Side-chain changes in a minibinder against an Aquimarina algiphila SRPBCC family protein

The surface that the binder covers on this SRPBCC family protein from Aquimarina algiphila consists of a helix bearing hydrophobic side chains and lysines, the largely nonpolar loop leading into it, and a neighboring loop and strand. The binder is a helical miniprotein of 64 residues. All structures and shifts in binding described here are computed, and none is measured.

Target sequence: MISIKQTFYLDHNIKDVYEFVNDPVNEVSWVSSVKKVEQMVDDQLRLQYDFLGRKETFVMQISTEAFHLRNYKSVEGAFPMKGQQSFESIKNGKATKFDWYFEMDPGKYFGLIPLMIIKKATEKVMKKDGTNLNKLISQSMMSV

Starting binder sequence: MESAREELRRQLREIENMDEETMDRELRKVIIGYIEELARYPGNEEAEDALRIMIIIYRELFED

Backbone model:
């Protein structure tokens, strides 16, 4: 099992960050491993995922506490994965502390590739995604 | 005793954050292993696919 937790400090209020992250339309833009998203019933998303060169379809169950927490958990897919995204207002409401927790249990999915290498590659991908989030939220606001 | 346990936890966290030189070495060992597998068993599609994935991982880690 691989688990990763990363923290990002975003120059946007918590409402803007939460609404951007929680909107399925935006997931393709900021989560680089997600290539297509379909909204399903019962707060489920069908994701076409390109995970380190492997293409897989996952169905994720979403649950939220508005402006505080967004959880996602696989209910279908090649292996169990889940994540938690936490939002905390900072700098008197002018910025957001964004915590991103991710875990997966790939078993033998990656064959002979050491899980430590998979973890480090995943960490780098997630760091890039979260780092881009600040810019992407700013760009979405400029379209007005 | 308690400080020894604290030090072990700290060392494990440092190991989990493997530096780029160590990662480069370990990744190259895995890639070479797949190349050797293909030399012994040409046409092994599972080994070819694994090598393809390892190249993508290597590029993600070291070729931005």
């Amino acid at each position: 099992m691989i688990s990763i937790k990363q923290t990002f400090y975003l120059d946007h209020n918590i409402k803007d960050v939460y609404e951007f992250v929680n909107d399925p339309v935006n997931e393709v833009s900021w989560v680089s491993s997600v290539k297509k998203v379909e909204q399903m019933v019962d707060d489920q998303l069908r994701l076409q995922y390109d995970f380190l060169g492997r293409k897989e379809t996952f169905v994720m169950q979403i649950s939220t506490e508005a402006f505080h927490l967004r959880n996602y958990k696989s209910v279908e897919g090649a292996f169990p994965m889940k994540g938690q995204q936490s939002f905390e207002s900072i700098k008197n409401g002018k910025a957001t502390k964004f915590d991103w927790y991710f875990e997966m249990d790939p078993g033998k999915y990656f064959g002979l590739i050491p899980l430590m290498i998979i973890k480090k590659a995943t960490e780098k991908v997630m760091k890039k995604d979260g780092t881009n989030l600040n810019k992407l939220i700013s760009q979405s606001m400029m379209s007005v | 005793m308690e400080s020894a346990r604290e030090e072990l936890r700290r060392q494990l966290r440092e190991i989990e954050n493997m530096d780029e030189e160590t990662m480069d070495r370990e990744l190259r060992k895995v890639i070479i292993g797949y190349i050797e597998e293909l030399a012994r068993y040409p046409g092994n599609e599972e080994a070819e696919d694994a090598l393809r994935i390892m190249i993508i991982i290597y590029r993600e880690l070291f070729e931005d």

Changes are always in the binder. Residues numbered above 64 belong to the target, and lower numbers belong to the binder unless marked otherwise.

The first step applies L27V+F62I, in helices 2 and 3, to the starting design, which has no reliable placement on the target and thus no assignable contacts. Predicted binding is essentially unchanged, and the starting design stays. With both hydrophobic side chains trimmed, the placement remains uncertain.

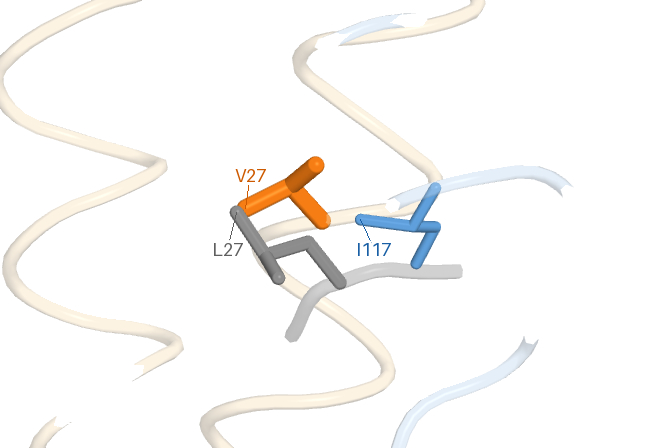
L27V near target Ile117, with the old side chain in gray, the new one in orange and the target residue in blue. Throughout, dashed lines are the polar contacts of just the one model drawn; a bond that most other predictions lack is treated as absent in the text.

Step 2 tries R13N+E16A+Y34K+D64N on the same unplaced design, altering helix 1, helix 2 and the tail. The result is a large predicted gain, and this becomes the best design so far. The binder now has a defined position: Ala16 rests against Pro114, Met116 and Ile117, and Asn13 grazes Pro114, while Lys34 and Asn64 make no lasting contact. Removing a charged glutamate from a nonpolar patch plausibly lets helix 1 settle, although no single change is isolated.

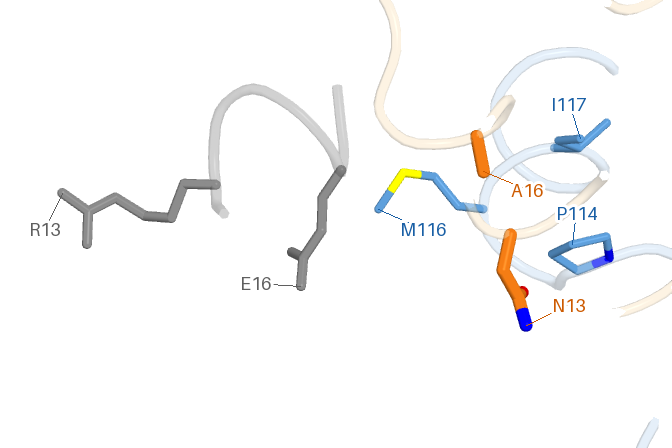
E16A and R13N beside target Pro114, Met116 and Ile117, with the old binder superimposed on the new pose.

Step 3, M23L+V30L, alters helix 2, where Met23 lies against Lys120 and Val30 has no stable target partner. It is computed to be strongly unfavorable and is dropped. The binder loses its defined position, perhaps because leucine cannot copy the flexible reach of methionine, or because added bulk at position 30 disturbs the fold.

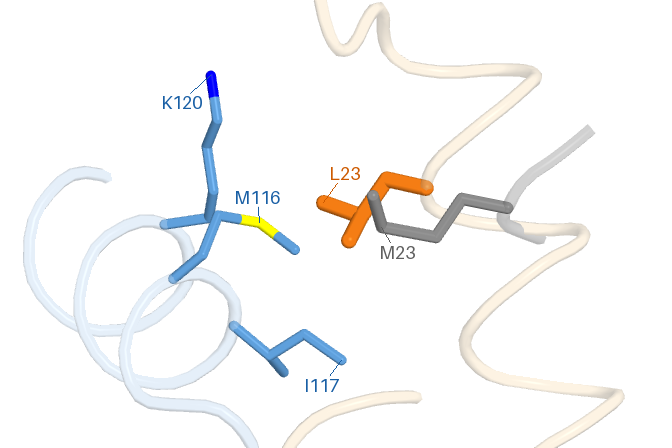
M23L with target Met116, Ile117 and Lys120.

In step 4, Q11E+M18L+R40A, only Met18, in the loop after helix 1, starts within reach of the target, brushing Lys120. The predicted effect is negative, and the changes are not kept. Leu18 retains that light touch, Glu11 and Ala40 stay off the interface, and the Ala16 backbone gains a hydrogen bond to Lys120. These contacts do not explain the loss.

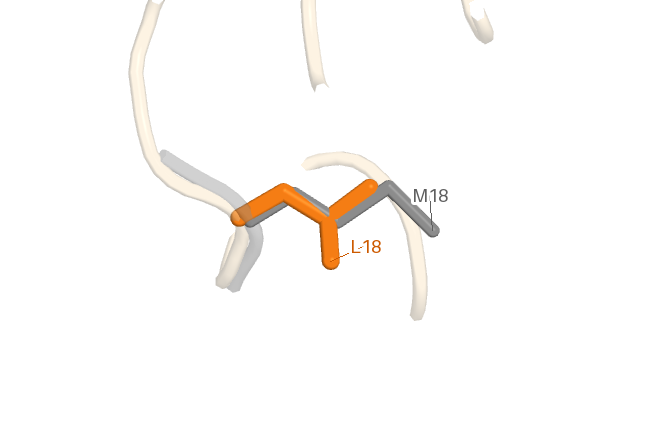
M18L, with no target residue near enough to be drawn.

Step 5, M18I+E20A, replaces two residues that lightly touch Lys120 and Lys124, respectively. The variant comes out far behind in the prediction and is discarded. It cannot be placed reliably. A beta-branched residue may strain the loop, or helix 2 may need its negative charge near the target's lysines.

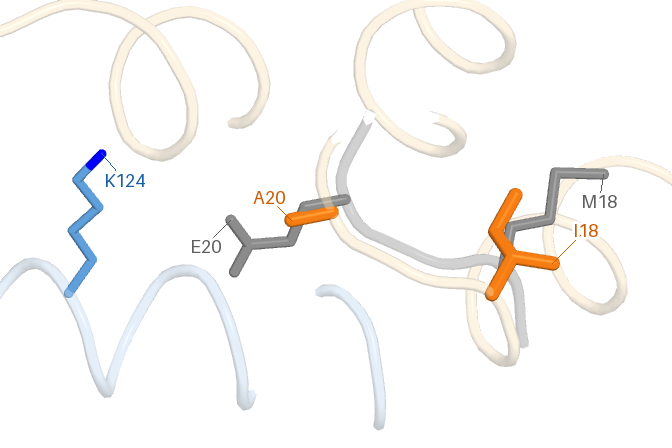
M18I and E20A with target Lys124.

Step 6 is M18L+G33D+E60Q. Met18 brushes Lys120, Gly33 has no steady partner, and Glu60 in helix 3 lies against Val125 while forming a salt bridge with Lys128. A predicted loss follows, so the step 2 design stands. Gln60 keeps the Val125 contact but loses the bridge, and contacts at the other two positions are unaltered. Since glutamine has nearly the shape of glutamate, the missing charge is a likely cause.

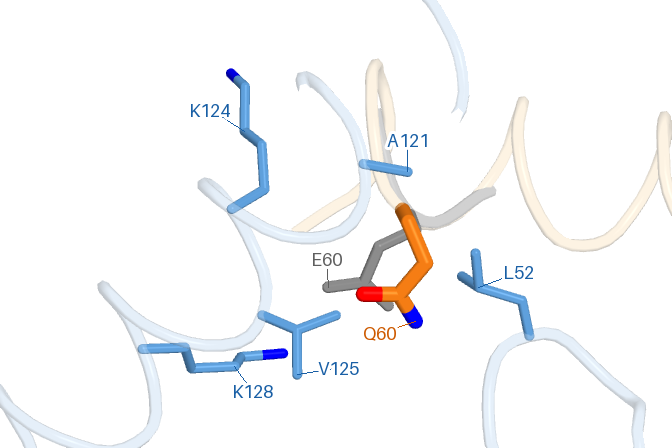
E60Q among target Leu52, Ala121, Lys124, Val125 and Lys128.

Step 7, A50Y+E60D+L61I, stays within helix 3, where Ala50 grazes Ile113, Glu60 pairs with Lys128, and Leu61 covers Lys120 and Ala121. The prediction is about level, and nothing is carried forward. Tyr50 lies against Leu112 and Ile113, Ile61 keeps the leucine's partners, and Asp60 meets Ala121 and Val125 without bridging to Lys128. That bridge thus seems dispensable here, perhaps because the negative charge remains or because new contacts, including a salt bridge from Glu20 to Lys120, compensate.

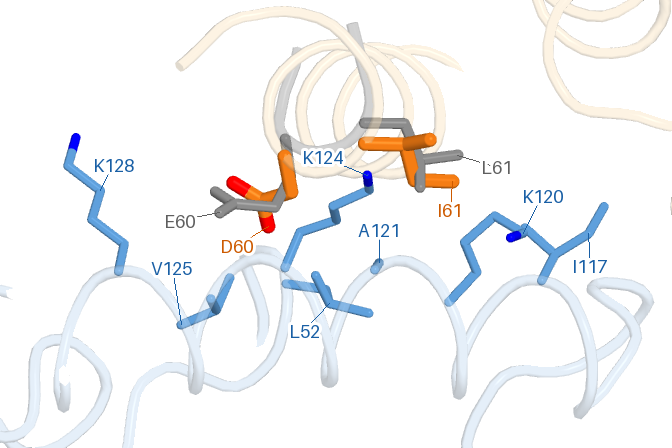
E60D and L61I with target residues including Lys120, Ala121, Val125 and Lys128.

Step 8 makes L12Y+I56V. Leu12 in helix 1 sits against Ile113 and Pro114, and Ile56 in helix 3 against the target's Leu52. The predicted effect is strongly negative, and the pair is dropped. Tyr12 trades Ile113 for Leu112, and Val56 touches target Leu52 and Gly53, while Arg9 loses Leu112 and Ile57 loses target Leu52. The rearrangement suggests that tyrosine is too bulky here, though the smaller valine may contribute.

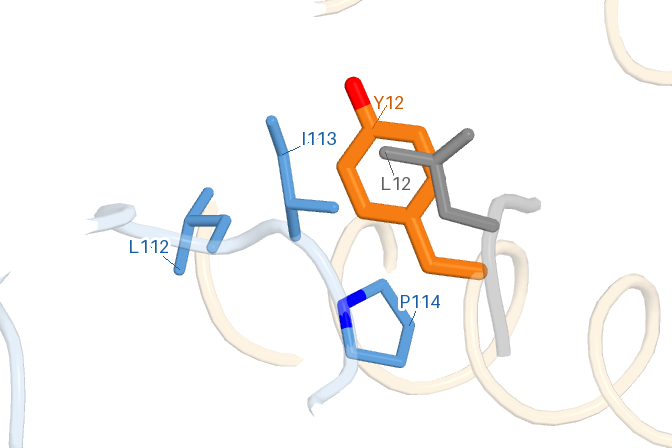
L12Y beside target Leu112, Ile113 and Pro114.

In step 9, D49E+E60R+L61A, the contacts at stake are the salt bridges from Asp49 to the target's Arg54 and from Glu60 to Lys128, plus the fit of Leu61 against Lys120 and Ala121. A large predicted loss rules the variant out. No dependable binding position remains. Arginine probably repels the nearby lysines, and alanine gives up most of the leucine's nonpolar surface.

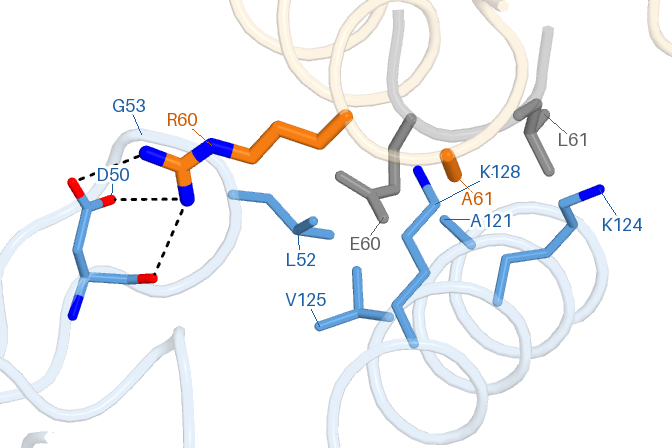
E60R and L61A with target residues including Leu52, Ala121, Lys124, Val125 and Lys128.

Step 10, E6A+A47I, changes residues in helices 1 and 3 that have no lasting target contact. It comes out far ahead in the prediction and becomes the best design so far. Ala6 stays off the interface and Ile47 just reaches Leu112. Elsewhere, Arg9 gains a hydrogen bond to the Leu112 backbone, Leu12 meets Ile117, and the Ala16 backbone bonds to Lys120. The benefit may be indirect, through better seating of helix 1, and cannot be assigned to either change.

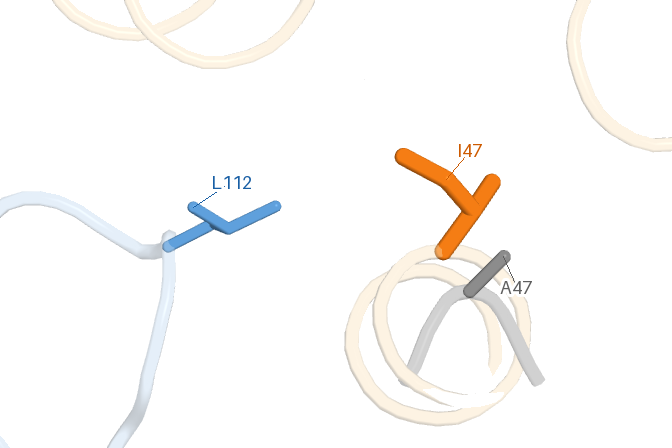
A47I beside target Leu112.

Step 11, R9K+E20D+D49E, preserves every charge. Beforehand, Arg9 bonds to the Leu112 backbone, while Glu20 and Asp49 form salt bridges with target Lys124 and Arg54. The computed effect is roughly neutral, leaving the step 10 design in place. Lys9 only grazes Leu112 and the Ala16 hydrogen bond disappears, but Asp20 pairs with Lys120 and Glu49 with target Arg54. Both acidic positions appear to tolerate either length.

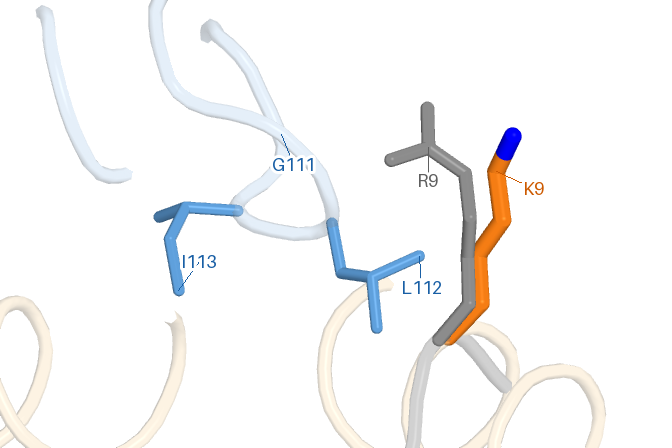
R9K with target Gly111, Leu112 and Ile113.

Step 12, D24K+R52S+E60Q, replaces two residues without steady target partners, along with the glutamate that contacts Val125 and Lys128. It is computed to be unfavorable and is set aside. Ser52 gains a hydrogen bond to the target's Arg54, but Gln60 loses the salt bridge and only skims target Leu52, Lys124 and Val125. As in step 6, neutralizing position 60 is a plausible cause.

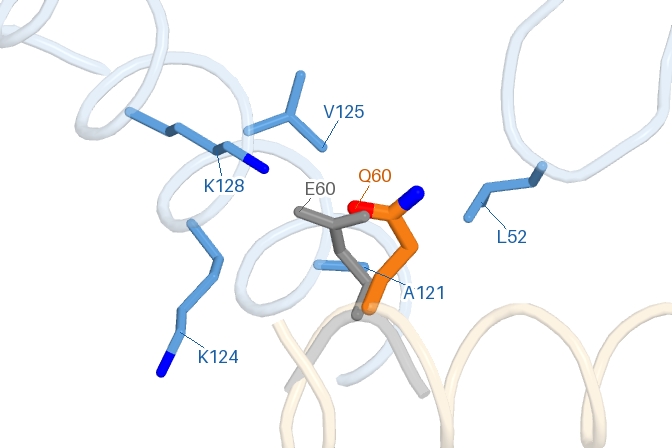
E60Q and the surrounding target Leu52, Ala121, Lys124, Val125 and Lys128.

Step 13 is R5L+R9E+I57M+E60L. Both arginines engage Leu112, Ile57 nestles among target Leu52, Ile117 and Ala121, and Glu60 pairs with Lys128. The predicted loss is large, and none of the changes is kept. Leu5 and Glu9 hardly reach Leu112, Met57 shifts to Ile113 and Ile117, and Leu60 rests on Ala121 and Val125 with no charge to offer. A looser hold on the target loop and the lost acid probably add up.

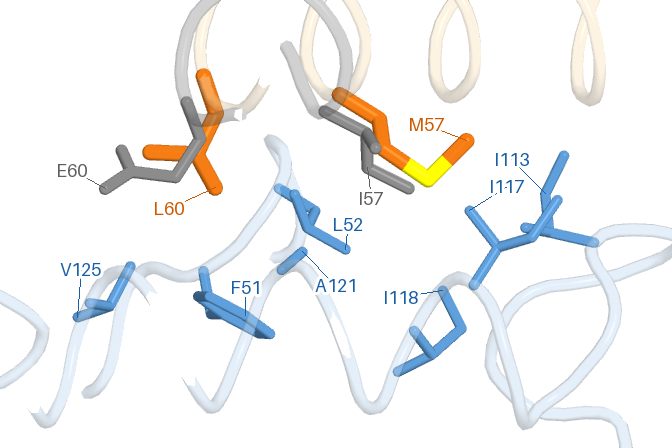
I57M and E60L with target residues including Leu52, Ile113, Ile117, Ala121 and Val125.

In step 14, I15L+I47L+D49N, the two isoleucines lightly touch Ile117 and Leu112, respectively, and Asp49 pairs with the target's Arg54. The variant comes out behind in the prediction and is dropped. The leucines keep those light contacts, whereas Asn49 has no stable partner and Glu20 loses its bridge to Lys124. Losing the charge at position 49 is the simplest explanation.

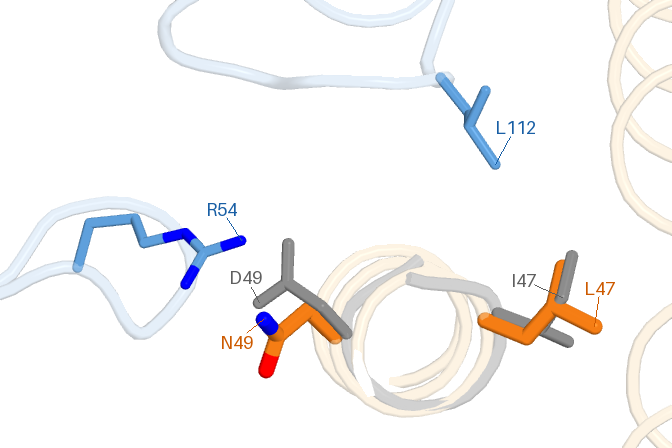
D49N and I47L with target Arg54 and Leu112.

Step 15 makes L8F+M18L+D49E, where Leu8 in helix 1 grazes Leu112, Met18 grazes Lys120, and Asp49 pairs with target Arg54. The predicted effect is positive, making this the best design so far. Phe8 lies fully against Leu112, while Leu18 and Glu49 preserve the earlier contacts. Asn13 also settles onto Pro114, and Ala50 and Met54 onto Ile113. The aromatic ring may improve the fit around the target loop, although it is not tested alone.

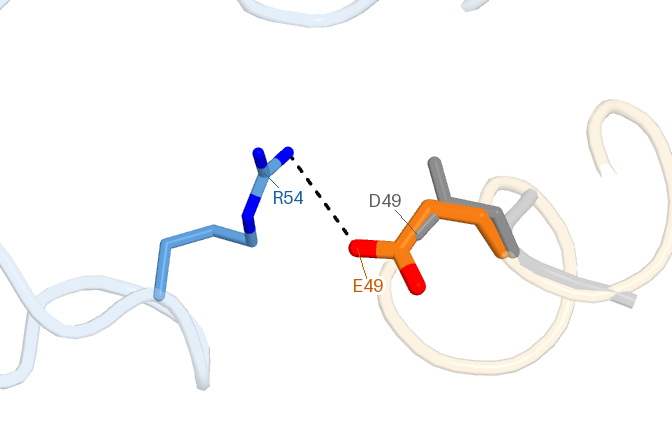
D49E beside target Arg54.

Step 16 is R9I+N13W+E20W+N64E. Arg9 both covers Leu112 and bonds to its backbone, Asn13 rests on Pro114, Glu20 pairs with Lys124, and Asn64 brushes Lys128. The combination is computed to be unfavorable and is not kept. Ile9, Trp13 and Glu64 retain their neighbors, and Trp20 spreads over Ile117, Lys120, Ala121 and Lys124. However, the hydrogen bond and salt bridge vanish, and Leu12 and Ile57 lose Ile117. The added bulk apparently fails to repay those losses.

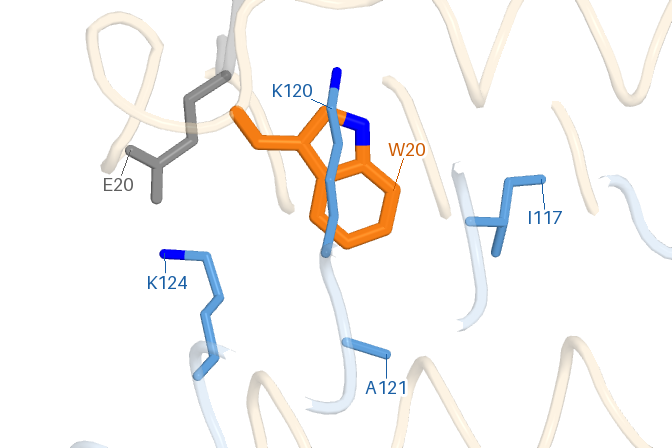
E20W with target Ile117, Lys120, Ala121 and Lys124.

Step 17, I56R+E60R, replaces the isoleucine lying on target Leu52 and the glutamate that meets Lys124, Val125 and Lys128. It falls far behind in the prediction and is discarded. Arg56 touches target Leu52 and Gly53, and Arg60 target Leu52 and Val125, but the bridge to Lys128 is gone. As in step 9, positive charge beside the lysine-rich helix is the likely problem.

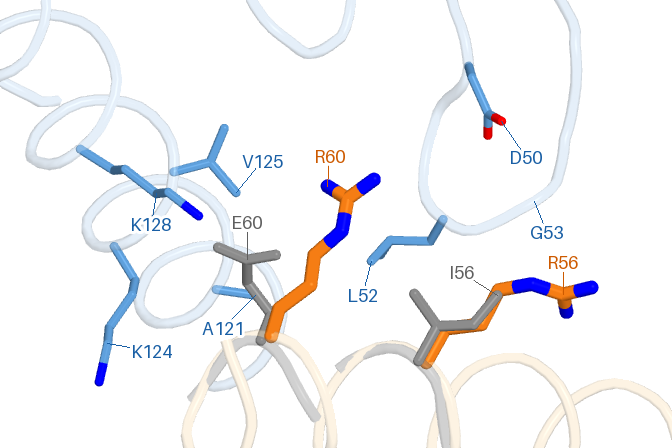
E60R and I56R with target residues including Leu52, Gly53, Lys124, Val125 and Lys128.

Step 18 makes F8I+L12K+I56L+L61N. Phe8 covers Leu112, Leu12 meets Pro114 and Ile117, Ile56 touches target Leu52, and Leu61 lies along Lys120 with its backbone bonded to Lys124. The predicted effect is strongly negative, and the changes are dropped. The binder has no trustworthy placement, probably because lysine and asparagine put polar groups at two hydrophobic contact points.

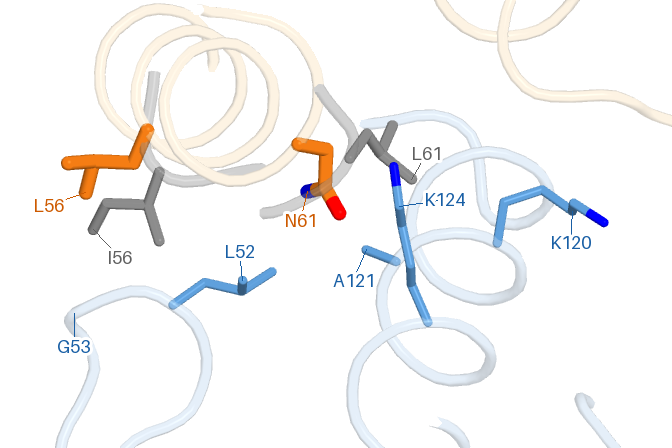
L61N and I56L with target Leu52, Gly53, Lys120, Ala121 and Lys124.

The best design overall is that of step 15, carrying E6A+L8F+R13N+E16A+M18L+Y34K+A47I+D49E+D64N. It is far ahead of the start in predicted binding, and its interface is modelled with confidence.

Final binder sequence: MESARAEFRRQLNEIANLDEETMDRELRKVIIGKIEELARYPGNEEIEEALRIMIIIYRELFEN

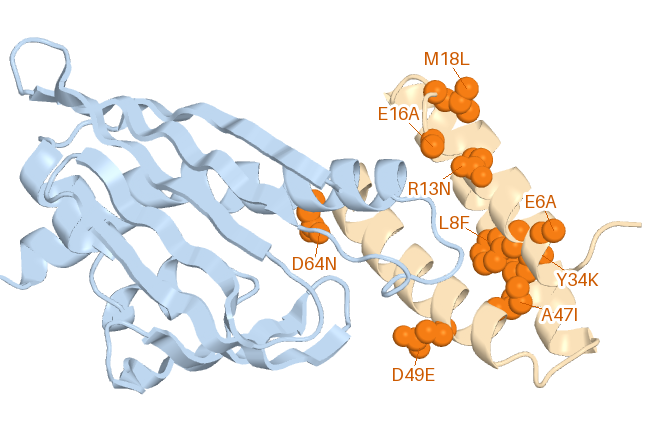
The final complex, with the target in pale blue, the binder in pale orange and side chains that differ from the start as orange spheres.

The predictions favor a binder that lays helices 1 and 3 over the hydrophobic stretch from Leu112 to Ile117, although every positional preference is inferred from grouped changes. On helix 1, they favor phenylalanine at position 8, leucine at 12 and a small alanine at 16, with Asn13 on Pro114 and Arg5 and Arg9 against Leu112; lysine appears tolerable at 9. On helix 3, nonpolar side chains carry the interface: Ala50, Ile53 and Met54 gather around Ile113, Ile56 and Ile57 meet the target's Leu52, and Leu61 lies along Lys120.

Around this center, the predictions favor acids at position 20 near Lys120 and Lys124, at 49 opposite the target's Arg54, and at 60 near Lys128, with charge seemingly more important than length. They argue against neutralizing those acids, placing arginine at 60, putting a bulky or charged residue at 12, or replacing Leu61 with a small or polar side chain.